The target was a flavoprotein from a Nitrospinota bacterium: MGKIAWGITGAGHFLRESLEIYRAIAPGRADLFVSQAGIEVLKMYSLAVPDGAVCDKSASTTACRAFSSGAYDVFVVAPATSNSVAKFALGISDCMMSTLFAQCGKSRTPIIVLPSDAEESMDSMGATKPVKIYPRFVDLENVEKLKRFDGVSVAFSTAELKEMLAPHLAKRK

The starting minibinder was: SIEELVDSLLESRQFNIASDIIDEAYFAAKRKDKDEETEDMKFVRRLFVKLYAYKQEAYRRRD

A model of the two together, with the target as the first chain:
Amino acid sequence: MGKIAWGITGAGHFLRESLEIYRAIAPGRADLFVSQAGIEVLKMYSLAVPDGAVCDKSASTTACRAFSSGAYDVFVVAPATSNSVAKFALGISDCMMSTLFAQCGKSRTPIIVLPSDAEESMDSMGATKPVKIYPRFVDLENVEKLKRFDGVSVAFSTAELKEMLAPHLAKRK
Amino acid sequence: SIEELVDSLLESRQFNIASDIIDEAYFAAKRKDKDEETEDMKFVRRLFVKLYAYKQEAYRRRD
């Protein structure tokens, strides 16, 4: 019976909602990985980095070993920045998050990605005020590329993400 | 119906086509009403979950 691996990258869109879902997971059922940019965006949004989070550059080798040994049933990257999505789509593995993404392909660990930049125009709740966001066409194309990856599923809302996760949470019984 | 089409595609493991149809339905529903709890959005989410379950099962069986 495996755990959930949860990656947070440096996007504000979906950040609060993603943390709410993560925090509702029973203790010991999920491990959290936060990118360097994710730490900065959490600060910007006045959100604490959850206790026990693995932060960028300190534990990638250990985390990869846990993935290959079957510790995780699923790897969730939520929110995933357009930069992270681009690295995933191109097979670049130059940081903790992109290295873990690549390791999941090698270990046959399913991945769910919640991209922050998935529509031509979007409403978001910025750090302090509502904002309108206009993702570039290349950002949308990279999301489409990820949809074609074996073992990768893309959610377009936190409501969809919650429902995709429900079977993994029910596995405890 | 779209659900019957999706079911057929999933049974034949045509996941990319199913995904495209479901995503188009999602964004069409969102253009009508951004509320995530409309009946159209709930229906599309059920299709997403079904697709995810089929993909995960297929991925697990590759061994």

Every structure and binding outcome here came from computation, and nothing was measured.

The first variant put glutamate in place of the binder's Lys55 and alanine in place of Gln56, both in helix 3, and was predicted to be highly unfavorable against the reference, the starting design. Lys55 had hydrogen-bonded to the backbone of target Val152, and Gln56 had rested against target Pro110. No reliable pose emerged, possibly because glutamate cannot donate that bond, although the two changes were not separated.

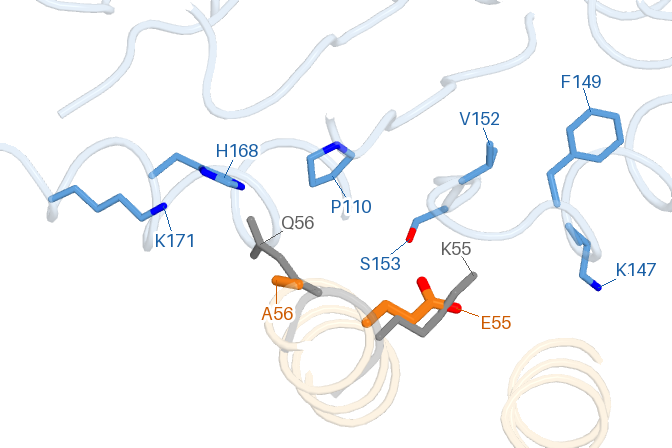
Glutamate in place of Lys55 and alanine in place of Gln56, overlaid on the earlier pose near target Val152 and Pro110, with old side chains gray, new ones orange and target residues blue. Each close-up shows one of several predicted models, with close polar atoms joined by dashes; the discussion ignores those that don't recur across predictions.

With asparagine in place of Arg45 and serine in place of Arg62, predicted binding was far weaker than the reference's. Arg45 in helix 3 had formed a salt bridge with target Glu163, and Arg62 in the terminal loop another with target Asp150. Neutral side chains cannot keep those charge pairs, which may explain why the variant found no dependable placement.

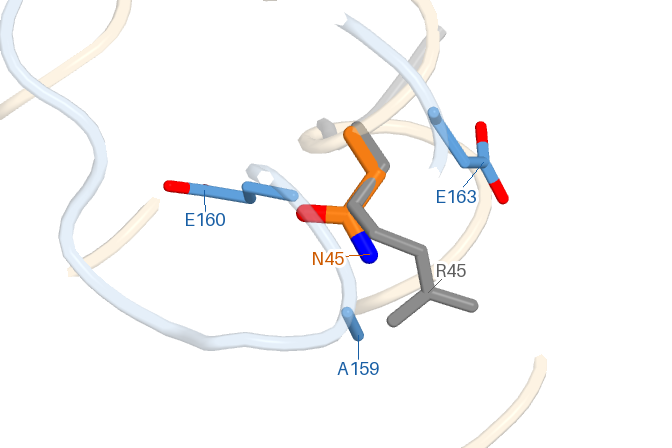
Asparagine in place of Arg45, overlaid on the earlier pose beside target Ala159, Glu160 and Glu163.

As far as modelled binding went, phenylalanine in place of Tyr26 with leucine in place of Tyr59 was very detrimental. Tyr26 in helix 2 had hydrogen-bonded to the backbone of target Phe156, while Tyr59 in helix 3 lay against target Arg108, Pro110, Asp150 and Gly151. Losing either the first residue's hydroxyl or the second's ring could have been what left the pose uncertain.

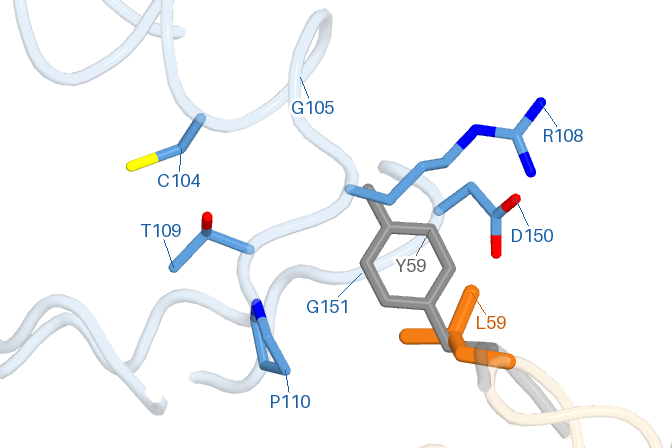
Leucine in place of Tyr59, overlaid on the earlier pose near target Arg108, Pro110 and Asp150.

When serine was introduced in place of Asp23 and leucine in place of Phe48, the predicted verdict was a large improvement. Asp23 in helix 2 had paired with target Lys147 but sat near the like charge of target Glu144. Serine hydrogen-bonded to Lys147, plausibly without that repulsion. Leu48 in helix 3 kept contact with target Phe156 and Glu160 and added Met164.

Elsewhere, binder Lys55 gained bonds to the backbone of target Lys147 and Phe149, and binder Arg45 paired with target Glu160. Binder Asp20 lost its salt bridge to Lys147, Tyr26 its backbone bond, and Phe27 its contact with target Glu119. This variant became the reference, carrying both changes forward.

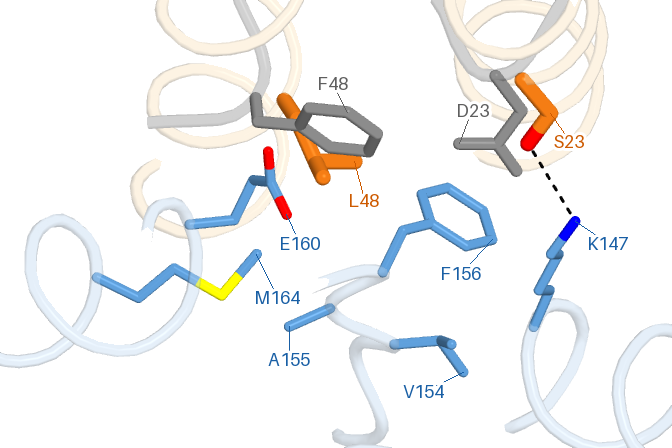
Serine in place of Asp23 and leucine in place of Phe48, with target Lys147, Phe156, Glu160 and Met164.

Aspartate in place of Tyr26 was evaluated with glutamine in place of Lys55, and this binder was predicted to bind far more weakly than the reference. Tyr26 had leaned on target Phe156, and Lys55 had bonded to the target backbone at Lys147, Phe149 and Val152. No trustworthy pose remained, perhaps for want of the ring, the charged amine or both.

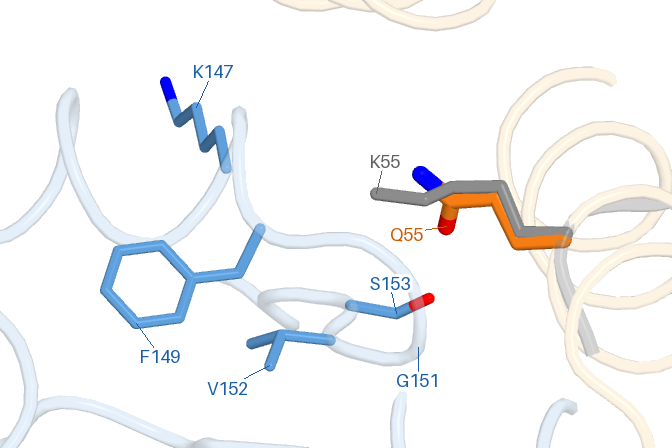
Glutamine in place of Lys55, overlaid on the earlier pose near target Lys147, Phe149 and Val152.

With histidine in place of Tyr59, computed binding deteriorated sharply versus the reference. Tyrosine had spanned two target loops, touching Arg108, Thr109 and Pro110 in one and Asp150 and Gly151 in the other. This change alone left the complex ill defined, suggesting that a smaller, more polar ring covered that surface poorly.

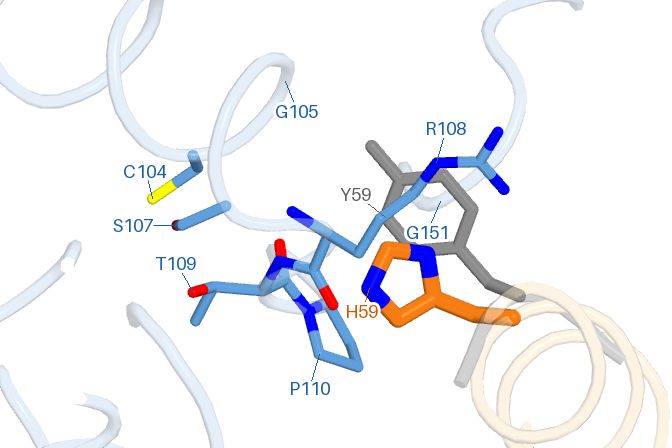
Histidine in place of Tyr59, overlaid on the earlier pose near target Arg108, Pro110 and Gly151.

Leucine in place of Arg60, in helix 3, had essentially no predicted effect. Arginine's salt bridge with target Asp73 disappeared, but leucine still touched target Pro110, and binder Ser23 and Phe27 picked up contacts with target Phe156 and Glu119, respectively. The bridge seemed dispensable in this setting, and the reference stayed as it was.

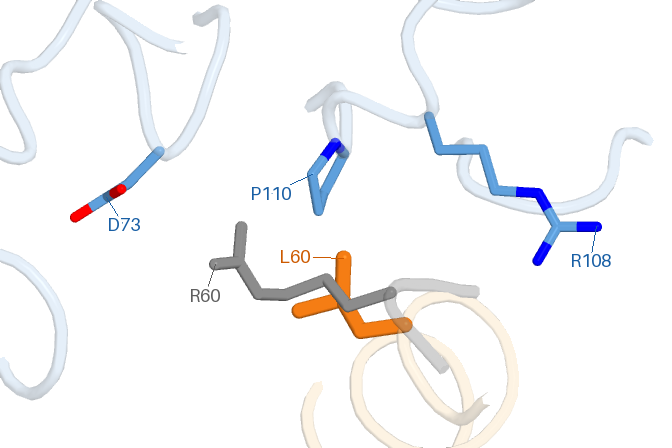
Leucine in place of Arg60, with target Asp73, Arg108 and Pro110.

After glutamine was put in place of Lys30, in helix 2, modelled binding was much weaker. Lysine had formed a salt bridge with target Glu119, whereas glutamine made no lasting contact. The binder shifted, and its Tyr52 and Lys55 lost their respective hydrogen bonds to target His168 and Val152. That one charge pair apparently helped position the whole interface.

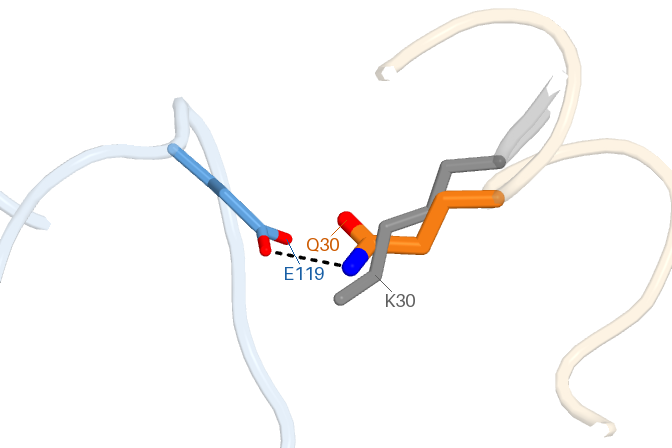
Glutamine in place of Lys30, with target Glu119.

For predicted binding, isoleucine in place of Tyr52 with aspartate in place of Tyr59 was detrimental. Tyr52 in helix 3 had nestled against target Ile112, Ser153 and Met164 and hydrogen-bonded to His168. The binder now adopted a different pose, with Ile52 on target Asp117 and Pro135, and Asp59 by target Phe14 and the like-charged Glu17. Removing both rings probably left too little to hold it at the original site.

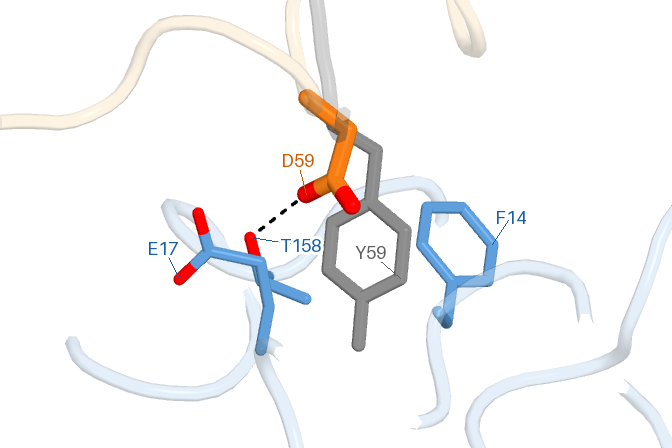
Aspartate in place of Tyr59 near target Phe14 and Glu17, with the old binder overlaid on the new pose.

With arginine in place of Lys30 and methionine in place of Arg45, the computed verdict was severe impairment. Arg30 preserved the salt bridge to target Glu119. Met45 still touched target Ala159 and Glu160 but could not pair with the glutamate, and binder Lys55 lost its bond to target Phe149. The missing charge at position 45 was a plausible cause, though a poorer fit of Arg30 could not be excluded.

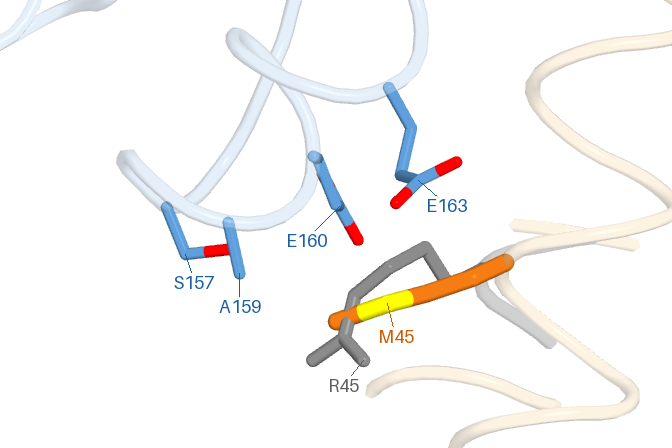
Methionine in place of Arg45, with target Ala159, Glu160 and Glu163.

Aspartate in place of Lys55 was evaluated next and was expected to bind far more weakly than the reference. No credible pose was found. Backbone carbonyl oxygens, the likely partners of lysine at target Lys147, Phe149 and Val152, need a hydrogen-bond donor, which a short, negative side chain presumably failed to supply.

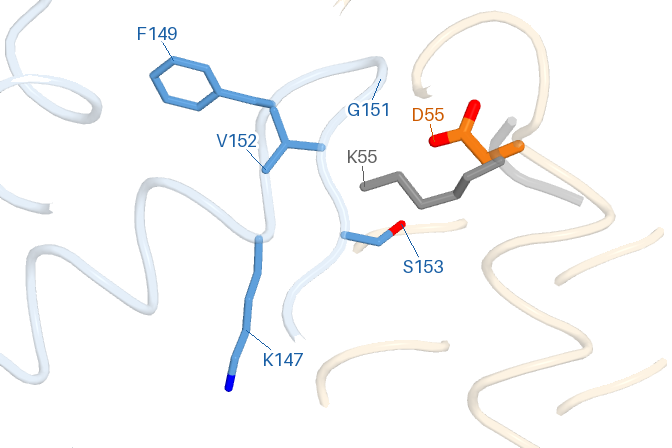
Aspartate in place of Lys55, overlaid on the earlier pose near target Lys147, Phe149 and Val152.

With asparagine in place of Lys30 and histidine in place of Tyr52, predicted binding fell far below the reference's. Asn30 lost hold of target Glu119. His52 stayed against target Ile112, Ser153 and Met164 but hydrogen-bonded to Ser153 instead of His168. Since removing the charge at position 30 had already been costly alone, this variant said little about histidine.

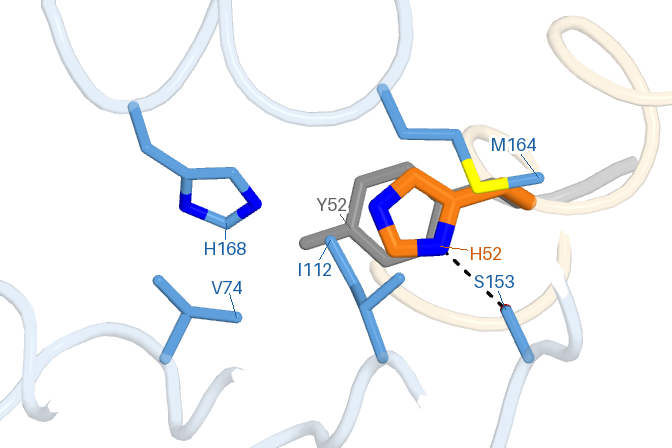
Histidine in place of Tyr52, with target Ile112, Ser153, Met164 and His168.

Serine in place of Gln56 was predicted to be favorable. Both side chains touched target Pro110, so the local contacts did not explain the gain. Binder Phe27 regained contact with target Glu119, and binder Arg62 no longer sat near the like charge of target Arg108, hinting that a smaller residue let the binder settle better. This variant became the reference.

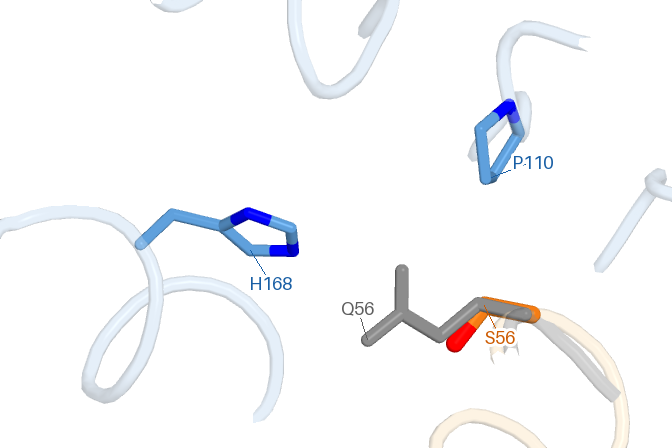
Serine in place of Gln56, with target Pro110 and His168.

Binding with tryptophan in place of Tyr59 was computed to be weaker. The larger ring kept all of tyrosine's target neighbors and added target Gly105, so no lost contact accounted for the result. Its shape may simply have suited the two loops less well, despite touching more of the target.

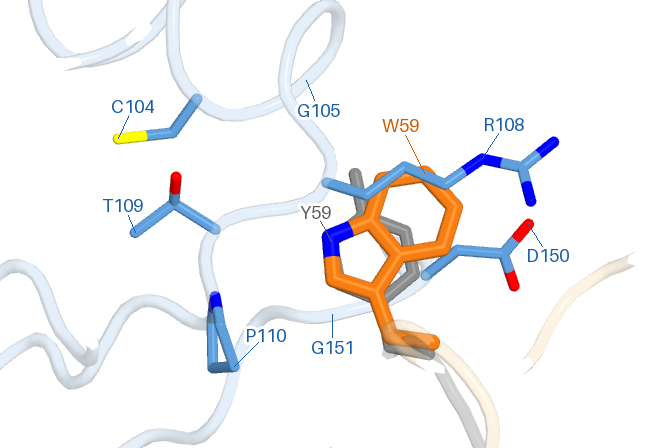
Tryptophan in place of Tyr59, with target Gly105, Arg108, Pro110 and Asp150.

As far as predicted binding went, phenylalanine in place of Tyr52 was neutral. Phenylalanine lost touch with target His168 but kept target Ile112, Ser153 and Met164 and reached Val74. The ring therefore seemed to matter more than the hydroxyl on this largely nonpolar patch. The reference kept tyrosine.

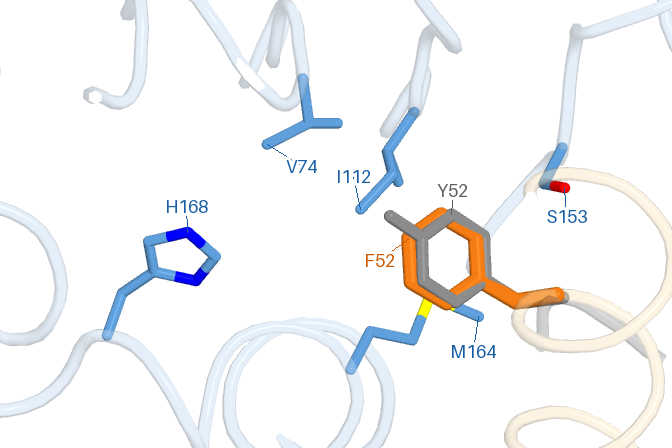
Phenylalanine in place of Tyr52, with target Val74, Ile112, Met164 and His168.

When glutamate went in place of Lys32 and phenylalanine in place of Leu48, the modelled verdict was a large impairment. Position 32, in helix 2, made no persistent target contact with either side chain. Phe48 lacked leucine's contact with target Met164, and binder Tyr26 lost a hydrogen bond to target Glu160. This was consistent with leucine fitting better, but the charge reversal might also have acted indirectly.

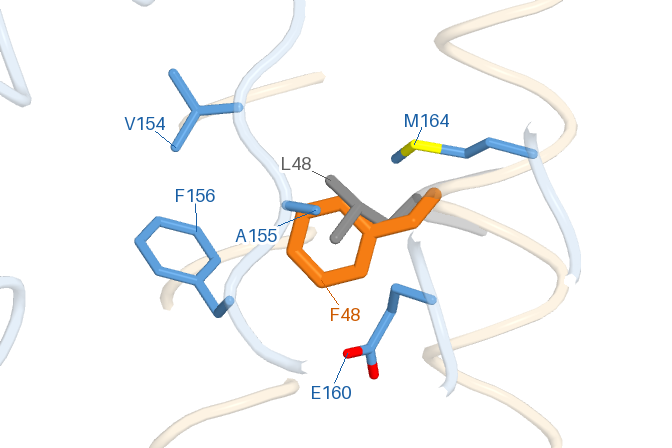
Phenylalanine in place of Leu48, with target Phe156, Glu160 and Met164.

Glutamine in place of Lys30 was evaluated with alanine in place of Arg45, giving a binder predicted to bind far more weakly than the reference. The changes removed the salt-bridge partners of target Glu119 and Glu160, and no convincing pose survived. Glutamine had been damaging by itself earlier, so alanine's share remained unknown.

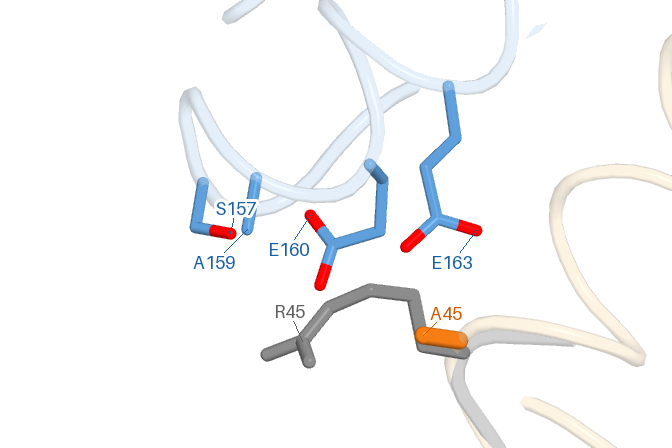
Alanine in place of Arg45, overlaid on the earlier pose near target Ala159, Glu160 and Glu163.

With leucine in place of Arg60, now alongside Ser56, predicted binding deteriorated greatly versus the reference. Arginine had hydrogen-bonded to the backbone of target Asp73 and touched target Pro110. Leucine held no stable contact, and the binder shifted. The same change had been neutral alongside Gln56, suggesting that the smaller serine left this end of the helix more dependent on Arg60.

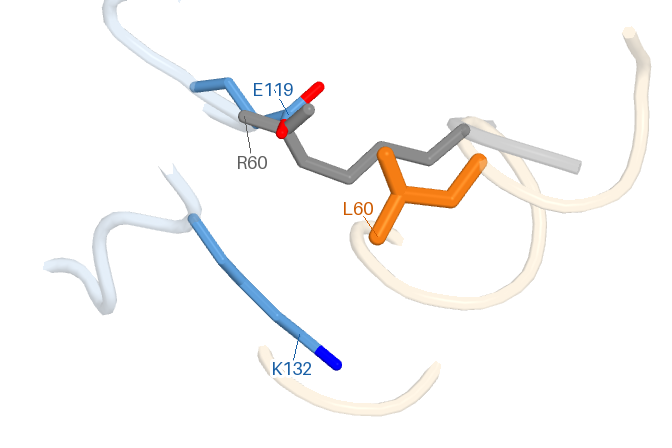
Leucine in place of Arg60, with target Glu119 and Lys132 drawn and the old binder overlaid on the new pose.

The best design overall carried serine in place of Asp23, leucine in place of Phe48 and serine in place of Gln56. It was predicted to bind far better than the start, with a confidently modelled interface.

Its sequence was: SIEELVDSLLESRQFNIASDIISEAYFAAKRKDKDEETEDMKFVRRLLVKLYAYKSEAYRRRD

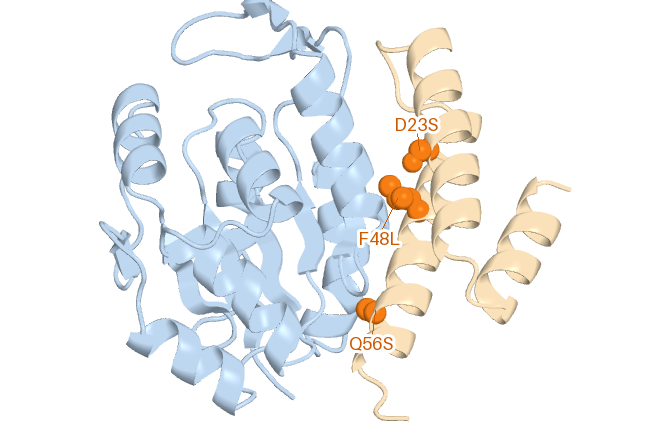
The whole final complex, with the target pale blue, the binder pale orange and the changed side chains as orange spheres.

The predictions favored a binder that offered this target positive side chains at specific sites: Lys30 for target Glu119, Lys55 for the target backbone at Lys147, Phe149 and Val152, and probably Arg45 for target Glu160, although that arginine was never changed alone. Between them, they favored a neutral serine at binder position 23 together with leucine at 48, facing target Lys147 and Met164, respectively. Further along helix 3, they accepted tyrosine or phenylalanine at 52, preferred serine to glutamine at 56, and ranked tyrosine above both histidine and tryptophan at 59. Binder Tyr26 and Phe27 covered target Phe156, but their separate contributions were not isolated.

The predictions argued against neutralizing binder position 30, placing an acid at 55, resizing the ring at 59, or replacing Arg60 with leucine once Ser56 was present.